# Notebook: editing a nanobody against a PepSY domain-containing protein

## Starting design

The target was a PepSY domain-containing protein from Algoriphagus, possibly one domain of a longer chain. The binder was a nanobody of 112 residues, numbered here straight along the chain. Every pose and every change in binding below is a computational model's prediction, not something observed in an experiment.

Target sequence: MLATGIAVTAPVVASTVKPAIEISQQEEKTQIKPDELPVPVKQRIAGDETVVNMPIAEAWQIKKEDGTYHYKVGFDNGTADKFWKTYDAEGNEIKE

Starting binder sequence: EVQLVESGGGLVQAGGSLRLSCVASGITLDDGWRAWYRQPPGNERDWVATIFGPIIVYADSVKGRFTVSRDNAKNTLYLQMNSLEPEDTATYYCWDISNLIWGQGTLVTVSS

Folding the sequences together gives this model.
């Protein structure tokens, strides 16, 4: 890519159209510390008996294409796969 | 360096009480998201309680007997254990959920 920068002048519209459709379903994922979760999400997790007994192993902020954020939290259930839940910024669980 | 150090474990008779401490360094306790776990001899780690801000949640097996509190001036989380039973015998761990840090544990032995 860098070495032959000639493709720069190619019809960029065609290459953008198809990736844009797939990108509209793509999400920006950023790993965060659990402390960075919104307070409503933390409250939901602390009050959720199904996960409160599992340590949190990972937390992720996901920026959706419509500009909203989802938060994906991985709970250590003793396996490598972990138990995952997703929340919106208001602490509502999102079923995927 | 972030560290959690548990203390206050020991041998106690059934029906007795102990208070465990978890002192944090390298982080501020304030509204820290923390939990107490315990590992009975030969068993997996079991959840005991979680604290986050005003929210405190307990495992059913300890409700009414154990109380979590904190002293922000001492950067310390406490677990007050009352009406202890032999089944409470375990190594007790402090877990800082916010930073994913475990303490080293403190052993509690409850004799009948």
């Amino acid at each position: 890519m860098l070495a032959t920068g000639i493709a720069v002048t190619a019809p960029v519209v065609a290459s953008t159209v198809k990736p844009a459709i797939e990108i509209s379903q793509q999400e920006e994922k950023t790993q965060i510390k659990p402390d960075e979760l919104p307070v409503p999400v933390k409250q939901r997790i602390a009050g959720d008996e199904t996960v409160v007994n599992m340590p949190i192993a990972e937390a992720w902020q996901i920026k959706k294409e419509d500009g909203t954020y989802h938060y994906k939290v991985g709970f250590d259930n003793g396996t490598a796969d972990k138990f995952w839940k997703t929340y919106d910024a208001e602490g509502n669980e999102i079923k995927e | 360096e972030v560290q959690l150090v548990e203390s206050g474990g020991g041998l106690v008779q059934a029906g007795g009480s102990l208070r465990l401490s978890c002192v944090a360094s390298g982080i501020t306790l304030d509204d820290g998201w923390r939990a107490w776990y315990r590992q009975p001899p030969g068993n997996e780690r079991d959840w005991v309680a979680t604290i986050f801000g005003p929210i405190i949640v307990y495992a059913d097996s300890v409700k009414g007997r154990f109380t979590v509190s904190r002293d922000n001036a001492k950067n310390t989380l406490y677990l007050q254990m009352n009406s202890l039973e032999p089944e409470d015998t375990a190594t007790y761990y402090c877990w800082d959920i916010s930073n994913l840090i475990w303490g080293q544990g403190t052993l509690v032995t409850v004799s009948s």

The starting design was modelled against a helical stretch of the target, roughly P34 to G47, and the loop that follows it, V52 to I56. From CDR1, the binder's W33 lay against target P34, L37, K42, I45 and I56. In CDR2, F52 covered K42 and Q43, I55 touched Q43, and V57 met V52. The CDR3 loop supplied W95 on P55, I97 on P34 and I56, S98 hydrogen-bonded to D35, N99 hydrogen-bonded to K33, and L100 on P34. Two framework residues joined in: Y37 on P55, and W47 on V52 and N53. This design was the first baseline. An edit replaced the baseline only when it was predicted to bind better.

## Trial 1: W33I

Looking at W33I, the predicted binding verdict was unfavorable, and the baseline stayed. W33, in CDR1, had touched five target residues: P34, L37, K42, I45 and I56. The model could not place I33 with confidence, so its new contacts are unknown. Isoleucine is greasy too, but it is smaller and has no aromatic ring, so it probably could not cover the same ground.

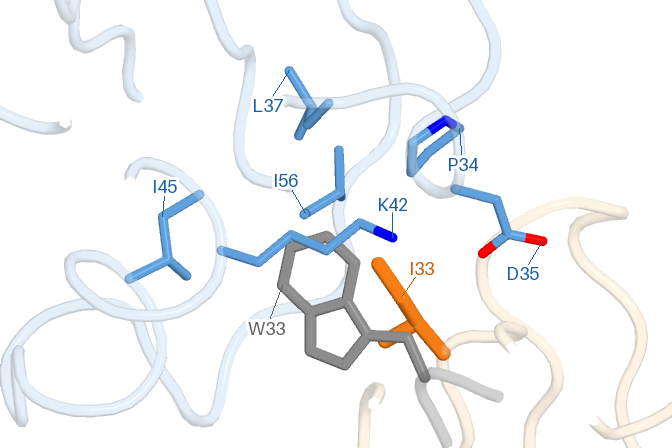
W33I in close-up, old side chain gray and new one orange, with target residues P34, D35, L37, K42, I45 and I56 in blue. The close-ups each come from a single predicted structure, whose polar contacts are dashed; the description keeps to bonds found in a majority of the models.

## Trial 2: I97F

Model output for I97F: impaired binding to the target, so the edit was dropped. I97 sits in CDR3, where it had rested on target P34 and I56. No trustworthy placement came back for F97. Phenylalanine keeps the greasy character but is bulkier, and one likely reading is that the extra size did not fit.

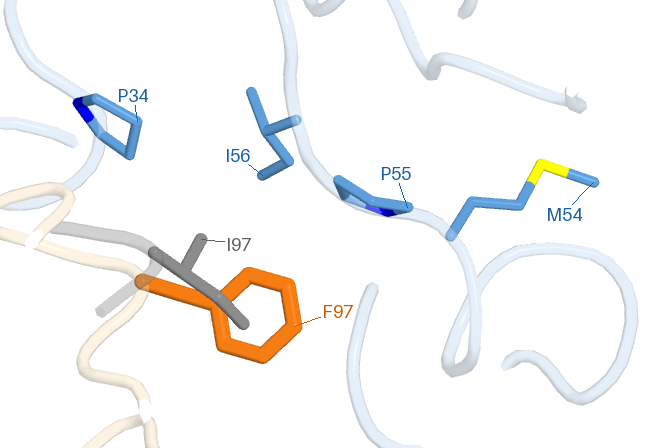
Close-up of I97F with target residues P34, M54, P55 and I56.

## Trial 3: T50S

Given T50S, binding to the target was predicted to drop, and the baseline was kept. T50, in CDR2, had only grazed target V52. Serine differs from threonine by one missing methyl group, and the model gave no reliable position for it. So slight a contact does not really explain the loss.

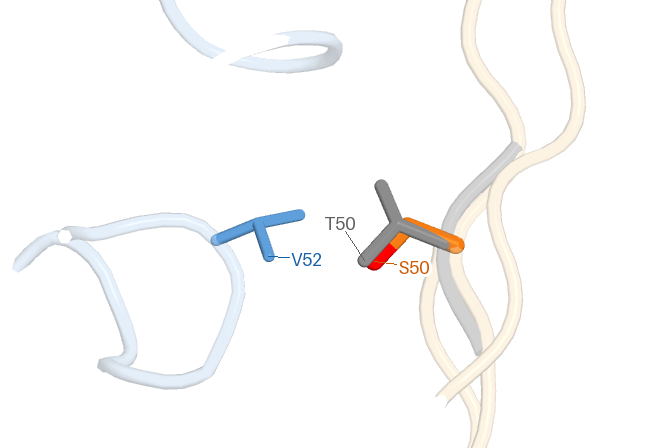
Close-up of T50S, the variant laid onto the earlier design's pose, with target residue V52.

## Trial 4: T50L

Under T50L, binding to the target was modelled as worse, and the edit was not kept. This changed the same CDR2 position in the other direction, swapping the light touch of T50 on V52 for a larger, fully greasy side chain. L50 could not be placed reliably either. Crowding is possible, but the contacts cannot confirm it.

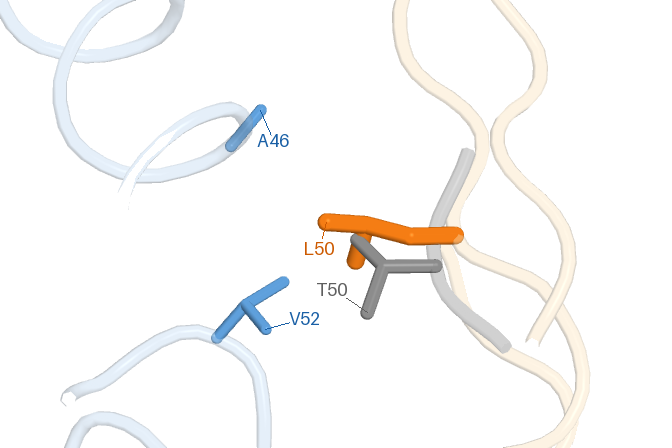
Close-up of T50L with target residues A46 and V52.

## Trial 5: F52E

Predicted engagement of the target by the F52E variant waned, leaving the baseline in place. F52, in CDR2, had laid its ring over target K42 and Q43. Glutamate could in principle attract the positive K42, but its pose was too uncertain to show whether it did. The likelier story is that losing the aromatic surface cost more than a new charge could return.

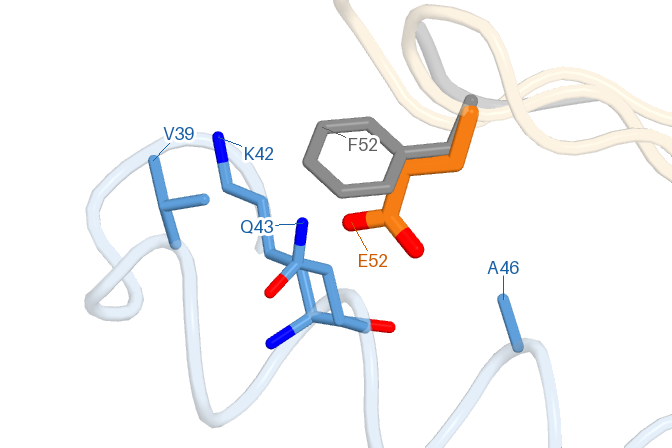
Close-up of F52E, the variant laid onto the earlier design's pose, with target residues V39, K42, Q43 and A46.

## Trial 6: W33E, F52L

The variant carrying W33E and F52L, set against the baseline, was predicted to be a weaker binder of the target. It was set aside. W33 had covered P34, L37, K42, I45 and I56, while F52 had covered K42 and Q43. Neither replacement was positioned with confidence. Both edits removed an aromatic ring, and W33E also put a charge among greasy target residues, which plausibly hurt. The trial cannot divide the loss between them.

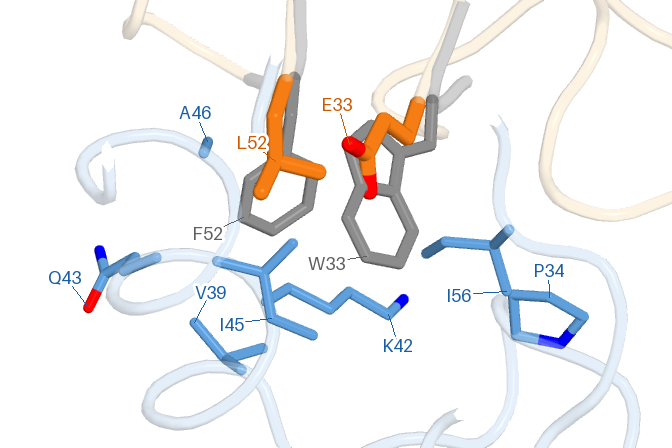
Close-up of W33E and F52L, the variant laid onto the earlier design's pose, with target residues P34, V39, K42, Q43, I45, A46 and I56.

## Trial 7: S98A, L100E

Looking at S98A with L100E, the predicted binding verdict was unfavorable, and the baseline held. Both residues are in CDR3. S98 had hydrogen-bonded to target D35, and L100 had rested on P34. The model was unsure where either new side chain went. Alanine has no hydroxyl to offer D35, and glutamate brings charge to a spot that had held a greasy contact. Either change could have done the harm.

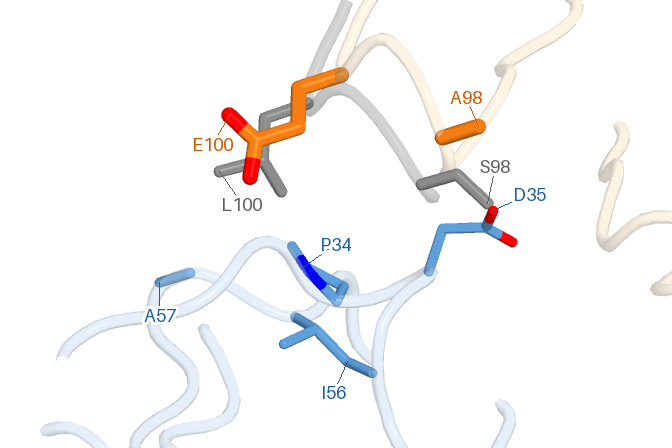
Close-up of S98A and L100E with target residues P34, D35, I56 and A57.

## Trial 8: I55Y, L100Y

Model output for I55Y with L100Y: binding to the target about unaltered, so the baseline was not replaced. In CDR2, the binder's residue 55 moved from Q43 to V39. In CDR3, Y100 kept P34, added I56 and A57, and its side chain hydrogen-bonded to the backbone of A57. W33 also gained D35, the Y37 side chain bonded to the backbone of V52, and the W47 backbone bonded to N53. Against that, Y37 left P55, V57 left V52, and N99 lost its hydrogen bond to K33. The gains and losses may simply have offset each other.

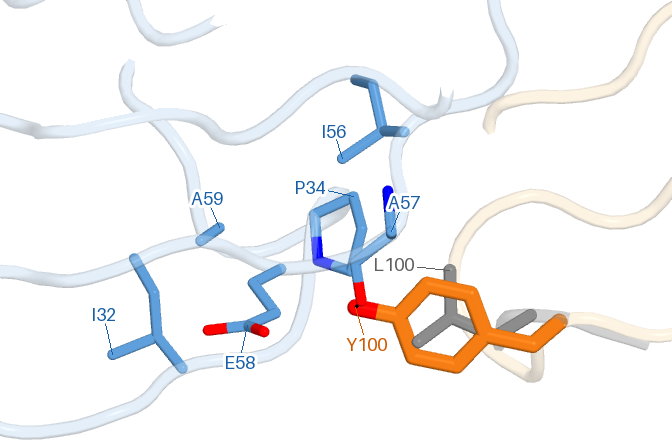
Close-up of L100Y with target residues I32, P34, I56, A57, E58 and A59.

## Trial 9: L100F

Given L100F, binding to the target was predicted to drop, and the edit went no further. L100 had rested on target P34 from CDR3, and F100 had no dependable pose. Phenylalanine has tyrosine's ring but not its hydroxyl, so it could not make the side-chain hydrogen bond seen with Y100. That may be why the ring alone did not serve here, although the tyrosine trial also carried I55Y.

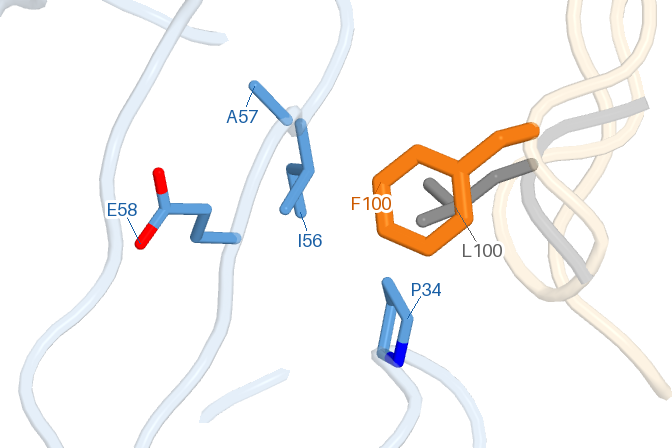
Close-up of L100F with target residues P34, I56, A57 and E58.

## Trial 10: S98D

Under S98D, binding to the target was predicted to be far better, and the edit became part of the baseline. S98 had hydrogen-bonded to target D35 from CDR3. D98 stayed beside D35 through a backbone-to-backbone hydrogen bond and formed a salt bridge with K42. It also sat near the like charge of D35, normally a drawback, so the attraction to K42 probably outweighed that repulsion. Elsewhere, L100 gained I56, while W33 let go of L37, V57 of V52, and I97 of P34.

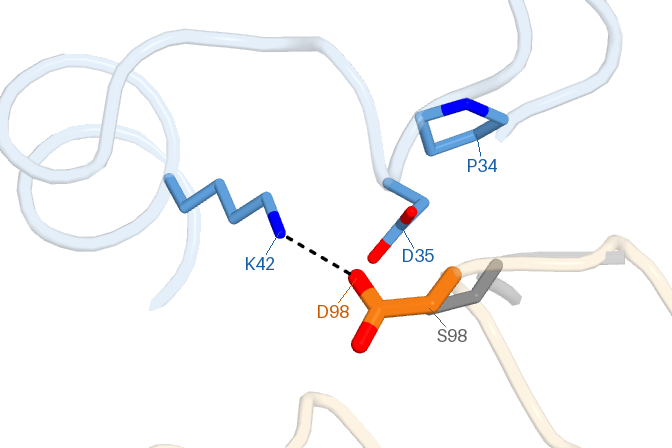
Close-up of S98D with target residues P34, D35 and K42.

## Trial 11: I97N

Predicted engagement of the target by the I97N variant intensified, and this edit too was carried forward, on top of S98D. By now I97 made only glancing contact with target P34 and I56. N97 lay against I56, and its side chain hydrogen-bonded to that residue's backbone, something isoleucine cannot do. This is the likely source of the gain. The Y37 side chain also picked up a hydrogen bond to the backbone of N53, while W33 lost P34 and W95 lost I56.

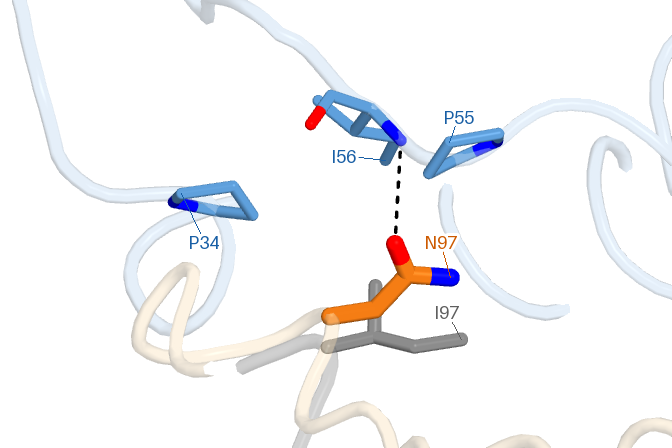
Close-up of I97N with target residues P34, P55 and I56.

## Trial 12: R34L, V57K

The variant with R34L and V57K, set against the baseline, was predicted to be a stronger binder of the target, and both edits were carried forward. Residue 34, in CDR1, had no lasting target contact before or after. In CDR2, V57 had just brushed A46, whereas K57 lay against G47 and V52. F52 gained A46, and N97 lost its packing on I56. Lysine's longer side chain may have helped by reaching more of the target, but R34L was never tested alone, so the credit stays shared.

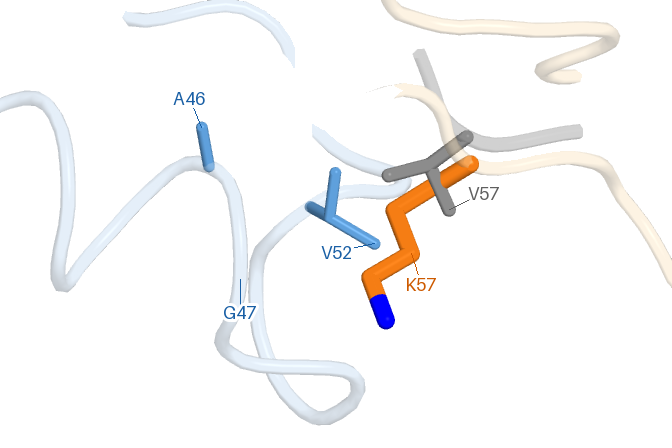
Close-up of V57K with target residues A46, G47 and V52.

## Trial 13: D30A, P54D

Looking at D30A with P54D, the predicted binding verdict was neutral, and the baseline was unchanged. D30 is in CDR1 and P54 in CDR2, and neither position held a steady target contact before or after. The one recorded shift was F52 gaining V39. Edits this far from the target would be expected to matter little.

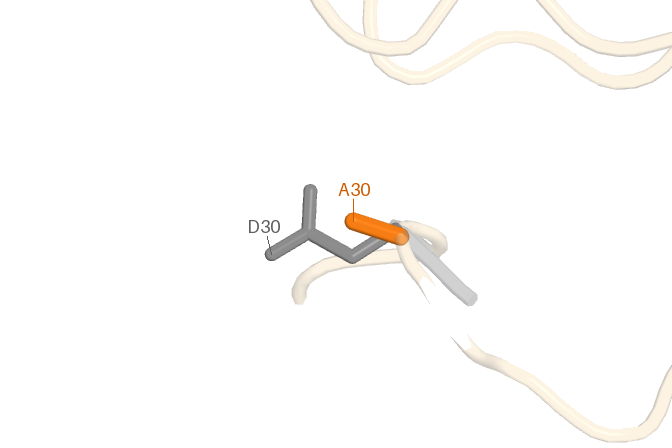
Close-up of D30A, with no target residue close enough to be drawn.

## Trial 14: T28A, G53L

Model output for T28A with G53L: binding to the target essentially unaltered, so neither edit was adopted. T28, in CDR1, and G53, in CDR2, both lacked a steady target contact, and their replacements found none. Even leucine, much larger than glycine, gained no hold of its own. F52 again picked up V39, with no predicted benefit.

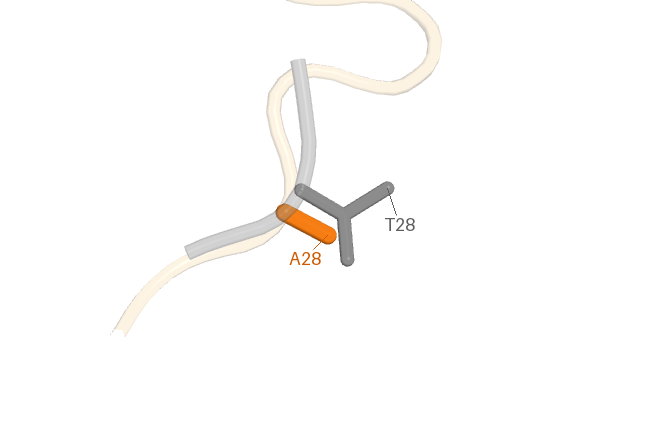
Close-up of T28A, with no target residue close enough to be drawn.

## Trial 15: T28A

Given T28A alone, binding to the target was predicted to stay level, and the baseline stood. Neither the threonine nor the alanine at this CDR1 position held on to the target. Losing a hydroxyl that touched nothing there probably cost nothing.

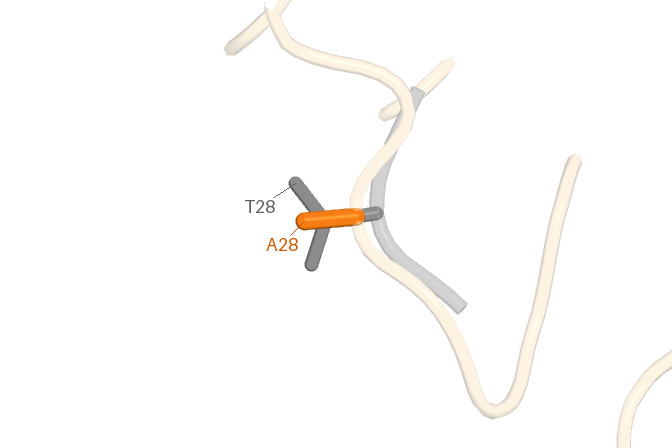
Close-up of T28A made alone, with no target residue close enough to be drawn.

## Trial 16: F52W, D98Q

Under F52W and D98Q, binding to the target was predicted to be far worse, and both edits were rejected. F52 had covered K42, Q43 and A46 from CDR2. D98, in CDR3, had held its backbone bond to D35 and its salt bridge to K42. Neither new side chain was placed convincingly. Glutamine has no charge, so it cannot form that salt bridge, which may explain much of the loss. The larger ring at 52 could also have contributed.

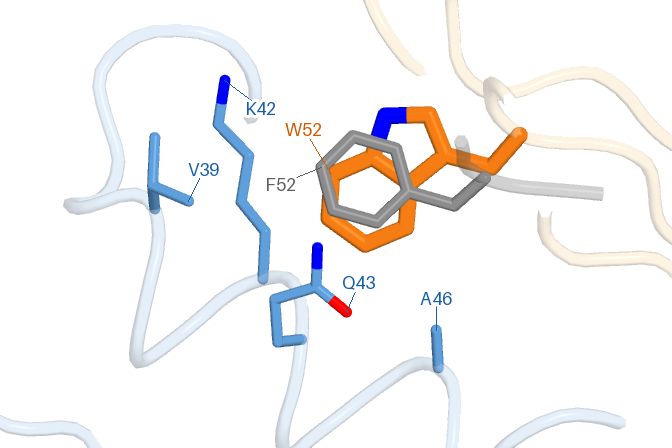
Close-up of F52W with target residues V39, K42, Q43 and A46.

## Trial 17: N97G, L100A

Predicted engagement of the target by the variant with N97G and L100A waned sharply, and the baseline was kept. Both positions are in CDR3. N97 had hydrogen-bonded through its side chain to the backbone of I56, and L100 had rested on P34. G97 did no more than skim P34, A100 held nothing steadily, and N99 lost its hydrogen bond to K33. Cutting back two side chains probably stripped away much of the loop's grip, though their shares cannot be separated.

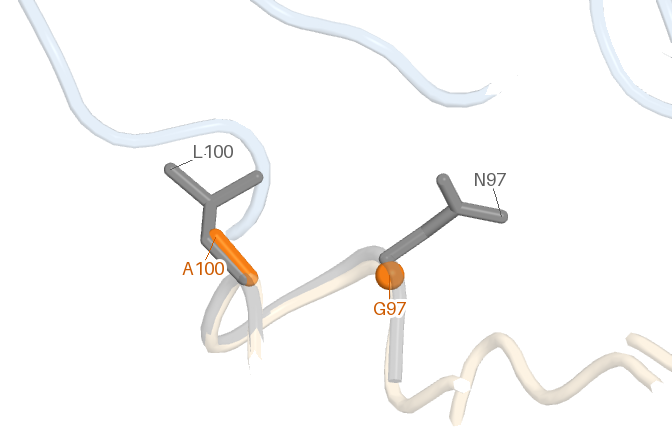
Close-up of N97G and L100A, the old binder laid onto the new pose, with no target residue close enough to be drawn.

## Final design

The best design overall was the baseline after trial 12, carrying R34L, V57K, I97N and S98D. It was predicted to bind far better than the start, with a confidently modelled interface.

Final binder sequence: EVQLVESGGGLVQAGGSLRLSCVASGITLDDGWLAWYRQPPGNERDWVATIFGPIIKYADSVKGRFTVSRDNAKNTLYLQMNSLEPEDTATYYCWDNDNLIWGQGTLVTVSS

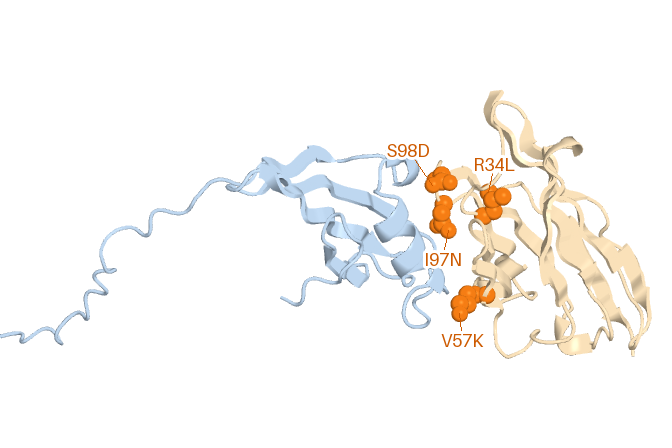
The whole final complex, target pale blue and binder pale orange, with the side chains that differ from the start as orange spheres.

## What this target wants from a binder

The predictions favor a binder that joins broad aromatic contacts to a few well-placed polar ones. At 33, tryptophan covers K42, I45 and I56. Isoleucine did worse there, as did glutamate when paired with F52L. At 52, phenylalanine suits K42, Q43 and A46. Glutamate was worse, and leucine and tryptophan appeared only in losing pairs.

The clearest lesson is at 98, where aspartate next to K42 brought a large predicted gain on its own, despite the nearby D35. Uncharged replacements at 98 were tried only alongside other edits, and those pairs lost. At 97, the predictions favor asparagine, which can bond to the backbone of I56, over isoleucine. Phenylalanine is best avoided there, and glycine fared badly in company with L100A.

Leucine at 100 is the safe choice against P34. Phenylalanine was worse, and tyrosine came out level, but only beside I55Y. Threonine at 50 is best left alone, since both a smaller and a larger side chain lost. Lysine at 57 looks useful against G47 and V52, with the doubt that it arrived together with R34L. Positions 28, 30, 53 and 54 lie away from the target, and the edits tried there changed little, so effort is better spent on the residues that touch it.